The target was a type II toxin-antitoxin system RelE/ParE family toxin.

Target sequence: MLFVIEYYTENGICPVFDFIKDQSPKEQAKILREIDLLEEFGLSLGLPHIKKIQGYEDLWELRIKHSSNNFRIFYFCYTGGRFVLLHGIRKTTGKTPSKDLKIADKRRIKYLERSD

Starting minibinder sequence: MNYEEAKQFIKERSTDREYKAFMGDENLPKVVKFYLRMFKKGNISLEELEEDIDDLIDYVKEQLQ

All structures and binding outcomes described here were computed rather than measured.

The first variant carried E48Q, in helix 4 of the binder, where Glu48 only grazed the target's Arg33. The mutation was predicted to leave binding essentially unchanged. Gln48 made the same marginal contact, suggesting that the glutamate's charge had contributed little. The starting design remained the current lead.

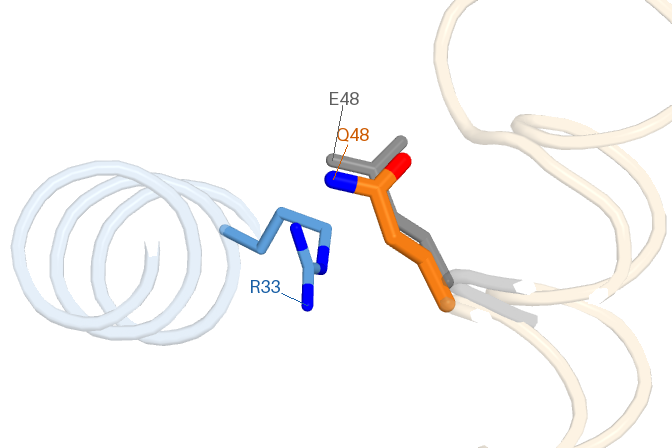
E48Q beside target Arg33, with the old side chain in gray, the new one in orange and the target residue in blue. These views use one predicted model apiece and draw its polar contacts as dashes; the text goes by what most predictions agree on, which may be fewer bonds.

In binder helix 3, R37A replaced an arginine that formed a salt bridge with the target's Glu40. The mutation spared predicted affinity. Ala37 had no lasting contact with the target, while the binder's Tyr35 gained packing against target Leu37. Either the bridge was worth little or the new packing offset its loss.

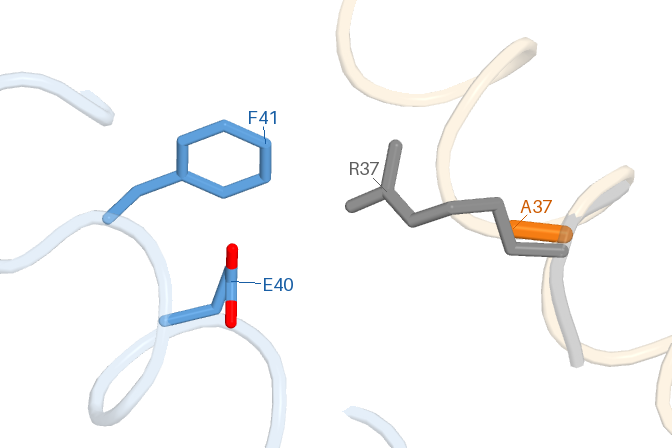
R37A with target Glu40 and Phe41.

V31L enlarged a helix 3 residue that rested against the target's Leu37 and His49. Judged against the current lead, its computed effect on binding was a reduction. Leu31 kept the same partners, and binder Tyr35 again met target Leu37, so the contacts did not explain the loss. The site may simply have suited the compact shape of valine.

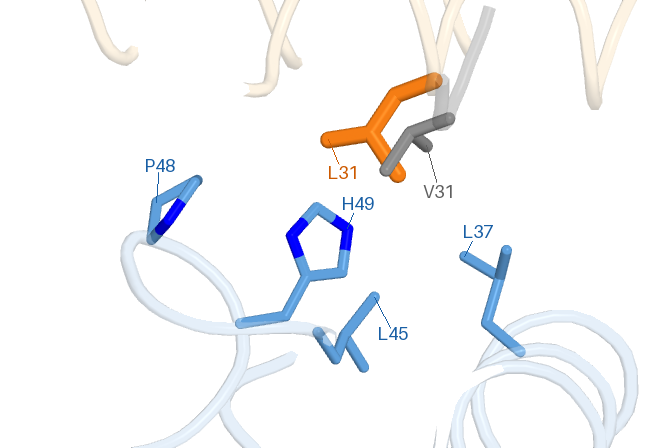
V31L among target Leu37, Leu45, Pro48 and His49.

E51H exchanged a helix 4 glutamate that was paired with the target's Lys26. The modelled affinity roughly equalled that of the current lead. His51 found no stable partner, and packing was lost between binder Leu28 and target Pro48 and between binder Phe34 and target Phe41. Neither these contacts nor the salt bridge appeared essential.

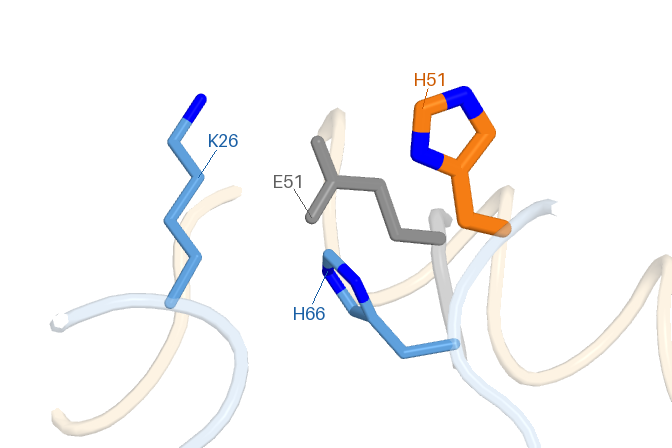
E51H with target Lys26 and His66.

The binder's Glu47, also in helix 4 and bridged to target Lys26, became aromatic in E47Y. This left predicted binding about where it had been. Tyr47 did not engage the target consistently. Exposed salt bridges often yield little because water solvates the separated charges well, which may have been the case here.

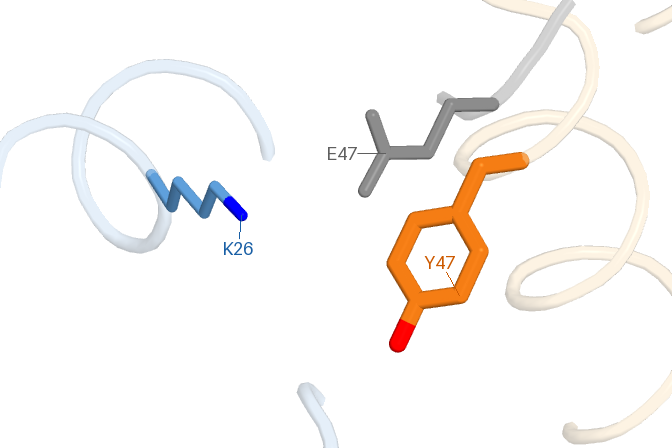
E47Y near target Lys26.

E48D shortened the binder glutamate that grazed target Arg33 while preserving its charge. The mutation boosted predicted affinity. Asp48 formed a salt bridge with target Lys26, although binder Leu28 lost its packing against target Pro48. The shorter side chain probably presented its carboxylate to the lysine with less flexibility to surrender. This variant became the current lead.

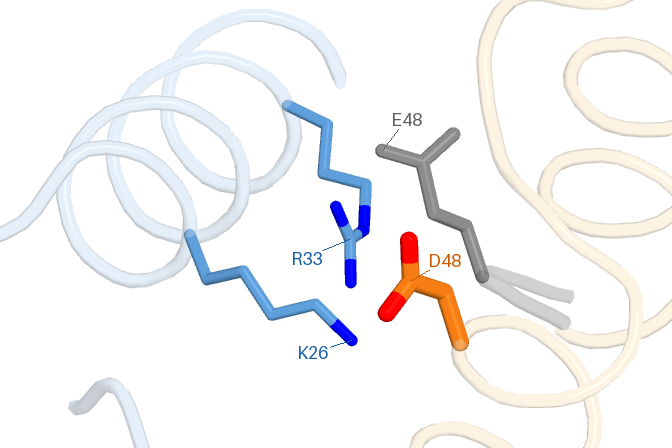
E48D with target Lys26 and Arg33.

D52W put a bulky ring in place of a helix 4 aspartate that lay against the target's Lys30 and formed salt bridges with both that lysine and Arg33. Its effect on predicted binding was a large reduction. The complex could not be modelled with confidence, so no new contacts could be assigned. Lost charge pairing and crowding were both plausible causes.

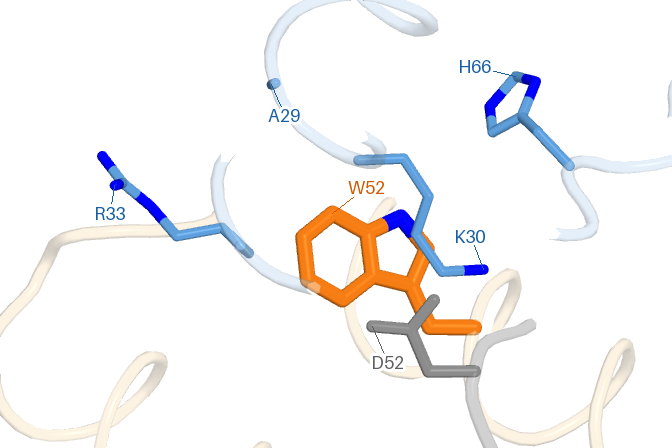
D52W among target Ala29, Lys30, Arg33 and His66.

D52A cut the same aspartate, the partner of target Lys30 and Arg33, back to a methyl group. The expected affinity trailed far behind that of the current lead. Again no reliable binding arrangement emerged. Since alanine could hardly have crowded the site, the result pointed to the missing carboxylate.

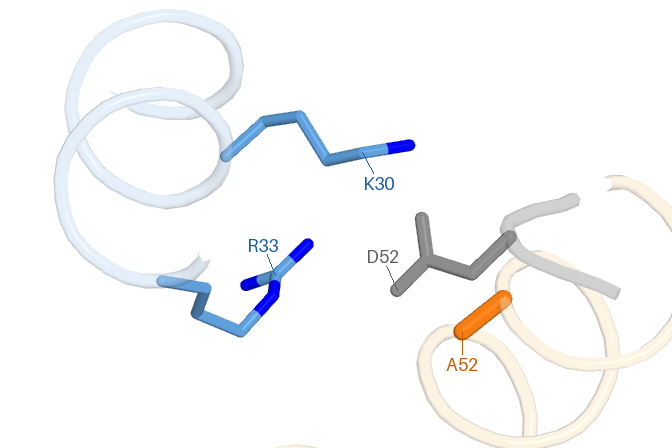
D52A with target Lys30 and Arg33.

F34I altered a helix 3 residue whose ring lay across the target's Asp36, Leu37, Glu40 and Phe41. It was predicted to weaken binding greatly. The binder's placement became too uncertain to interpret, but a short, branched side chain probably could not cover this stretch of target helix as a broad, flat ring did.

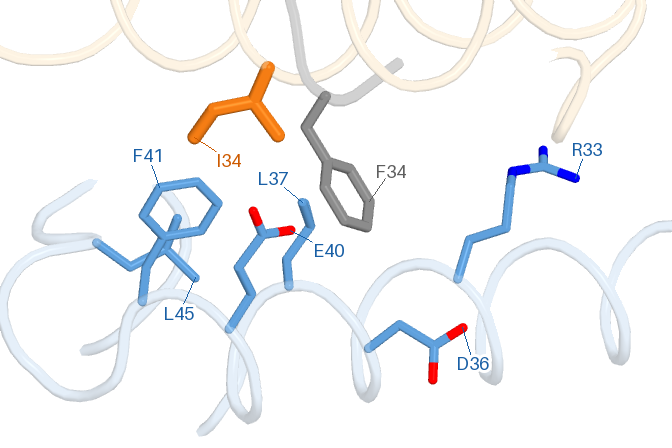
F34I with target residues including Asp36, Leu37, Glu40 and Phe41.

D52E added a methylene group to the binder acid that bridged target Lys30 and Arg33. The mutation severely compromised computed affinity. Glu52 retained those bridges but brought its charge close to the target's Glu34, and the binder's Asp55 and Asp58 lost, respectively, their packing and salt bridge with target Lys65. Repulsion and a disturbed local fit were likely contributors. Position 52 thus seemed to need the length of aspartate as well as its charge.

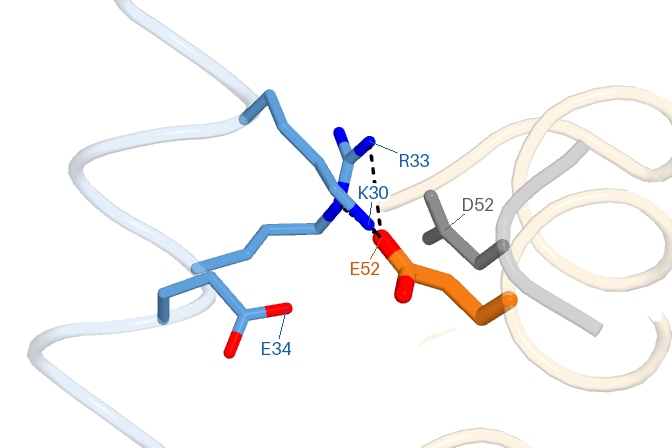
D52E with target Lys30, Arg33 and Glu34.

E47K reversed the charge of binder Glu47, which in the current lead only brushed target Lys26. The predicted effect on binding was about neutral. Lys47 made no persistent contact. Together with the tolerance of tyrosine, this suggested that the position lay outside the working interface.

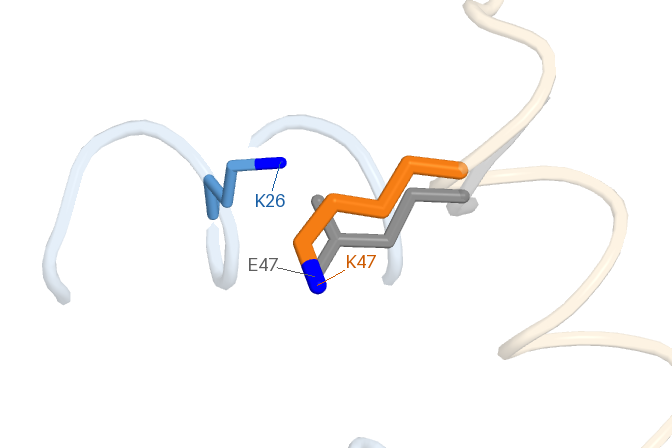
E47K near target Lys26.

D55N converted a helix 4 acid to its amide, where Asp55 had formed a salt bridge with target Lys30 and leaned against target Lys65. The predicted affinity far exceeded that of the current lead. Asn55 gave up the bridge, kept the packing and formed a hydrogen bond to the backbone of Lys65, in a target strand. Elsewhere, binder Glu51 gained hydrogen bonds to the backbone and side chain of target Ser67, while binder Asp52 stopped packing against target Lys30 and binder Asp58 lost its bridge to target Lys65. An amide can donate a hydrogen bond to a backbone carbonyl, which a carboxylate cannot, and it costs less to remove from water. Both properties may have helped. The E48D/D55N variant became the current lead.

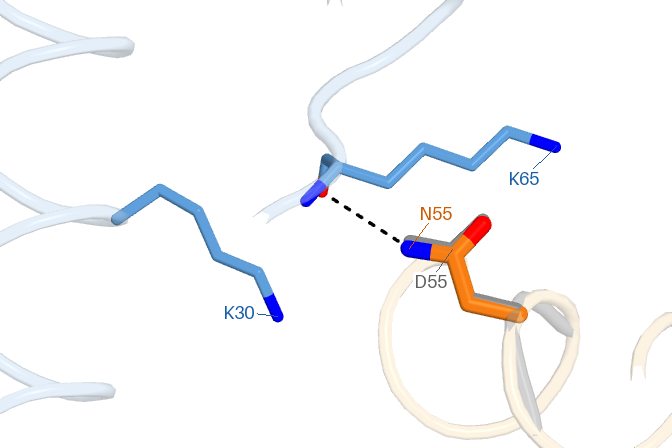
D55N with target Lys30 and Lys65.

D48Y replaced the binder aspartate paired with target Lys26. It sharply weakened modelled binding. Tyr48 lay against the lysine, but packing apparently could not substitute for the salt bridge. Given that glutamate and glutamine had performed alike here, the advantage seemed to belong to a charge held at the particular reach of aspartate.

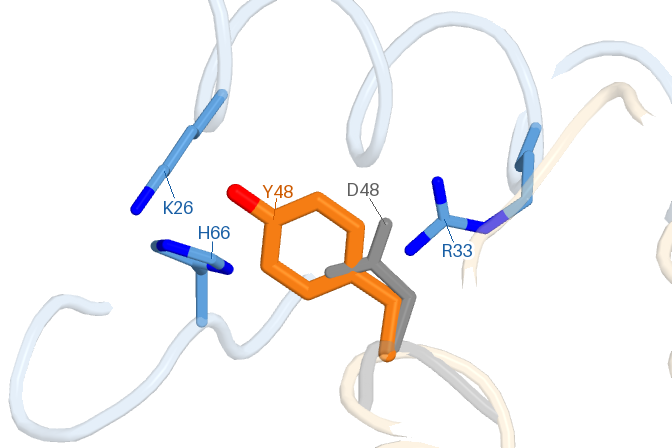
D48Y with target Lys26, Arg33 and His66.

E51A removed the binder carboxylate that was now hydrogen-bonded to target Ser67. The mutation had little effect on predicted affinity. Ala51 had no regular target partner, which implied that the Ser67 bonds were dispensable and probably not the main source of the gain from D55N.

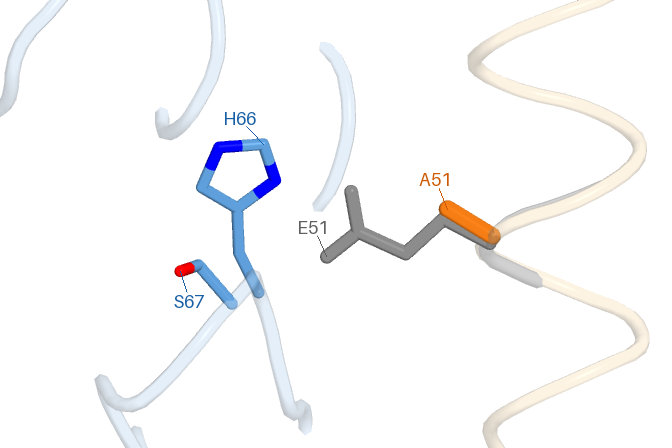
E51A beside target His66 and Ser67.

N27M changed a helix 3 asparagine that was hydrogen-bonded to the backbone of the target's Ser44 and Leu45. Relative to the current lead, the computed effect on binding was an improvement. Met27 nestled against target Phe41, Ser44 and Leu45, while binder Glu51 lost its bond to the side chain of target Ser67. Covering this largely nonpolar patch with a flexible, hydrophobic side chain was probably worth more than hydrogen bonds that water could also supply. The mutation joined E48D/D55N in the current lead.

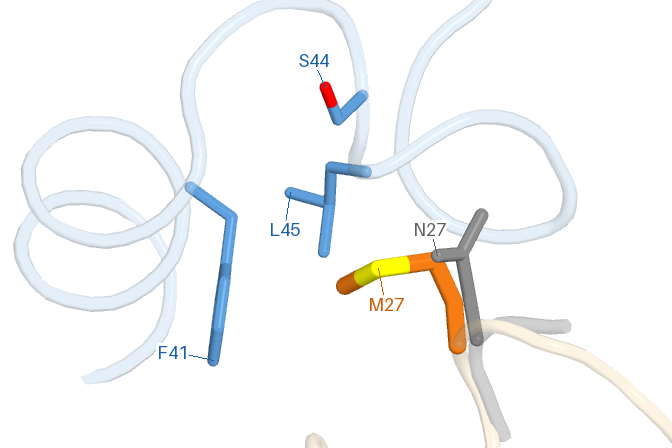
N27M with target Phe41, Ser44 and Leu45.

L56W enlarged a helix 4 leucine that only skimmed Pro48 and His49 in a target loop. The predicted affinity fell far short of that of the current lead. Trp56 packed against both residues, binder Tyr35 met target Leu37, and binder Glu51 regained its bond to target Ser67. However, binder Val31 lost its packing against target His49. The large ring may have disrupted the neighbouring fit at a cost that the added contacts could not repay.

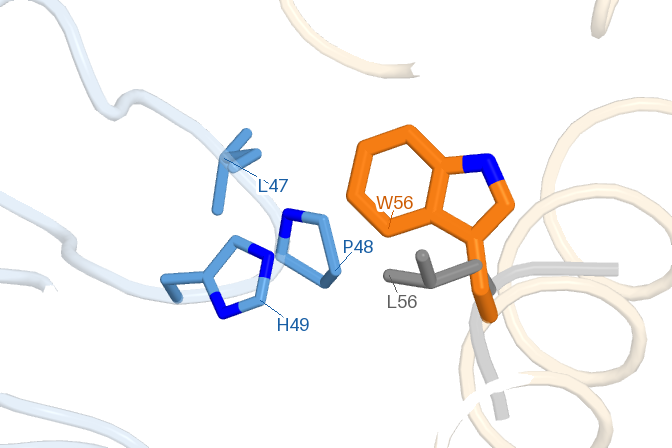
L56W with target Leu47, Pro48 and His49.

S45Y introduced a ring into a binder loop, where Ser45 made only glancing contact with target Lys26. Binding was predicted to stay much the same. Tyr45 touched the lysine just as lightly, so its extra bulk presumably remained mostly in solvent.

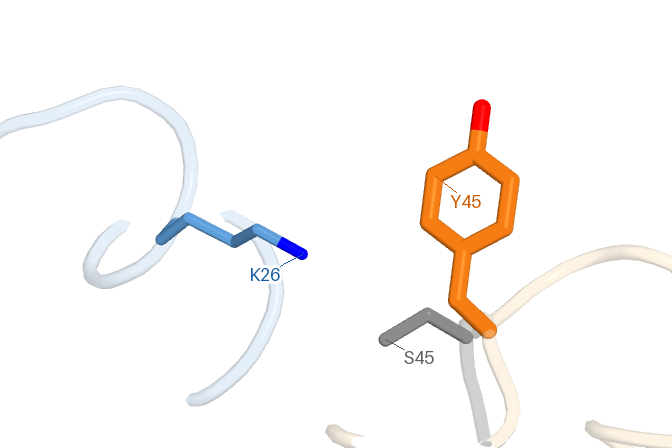
S45Y near target Lys26.

F34I was then made in the N27M/E48D/D55N background, where binder Phe34 rested on target Asp36, Leu37 and Glu40. The mutation compromised predicted affinity, though less severely than before. Ile34 contacted target Leu37, Glu40 and Phe41 but not Asp36, and binder Tyr35 gained packing against target Leu37. The improved interface elsewhere may have cushioned the change, but phenylalanine was preferred in both backgrounds.

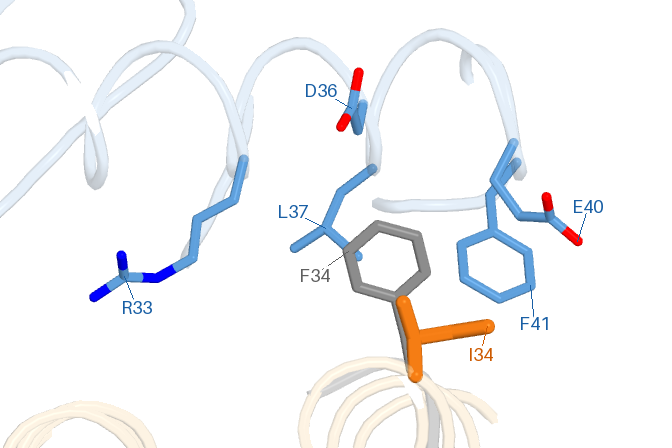
F34I with target Arg33, Asp36, Leu37, Glu40 and Phe41.

The best variant overall was N27M/E48D/D55N, which ranked far above the starting design in predicted binding and had a confidently modelled interface.

Final sequence: MNYEEAKQFIKERSTDREYKAFMGDEMLPKVVKFYLRMFKKGNISLEDLEEDIDNLIDYVKEQLQ

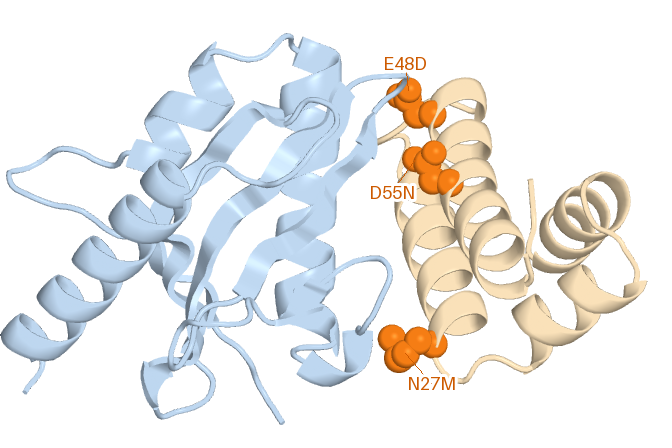
The whole final complex, with the target in pale blue, the binder in pale orange and the side chains changed by N27M/E48D/D55N as orange spheres.

Taken together, the predictions favored well-fitted nonpolar side chains on binder helix 3: methionine at 27 against target Phe41, Ser44 and Leu45, a compact valine at 31 against target Leu37 and His49, and phenylalanine at 34 across the target helix around Leu37. On binder helix 4 they favored short polar side chains: aspartate at 48 for target Lys26, aspartate at 52 for target Lys30 and Arg33, and a neutral asparagine at 55 for the backbone of target Lys65. Binder positions 37, 45, 47 and 51 tolerated the mutations tried, even where a salt bridge or hydrogen bond was lost. The predictions argued against removing or lengthening the acid at 52, placing tyrosine at 48, exchanging the ring at 34 for isoleucine, and adding bulk at 31 or 56 near the target's His49.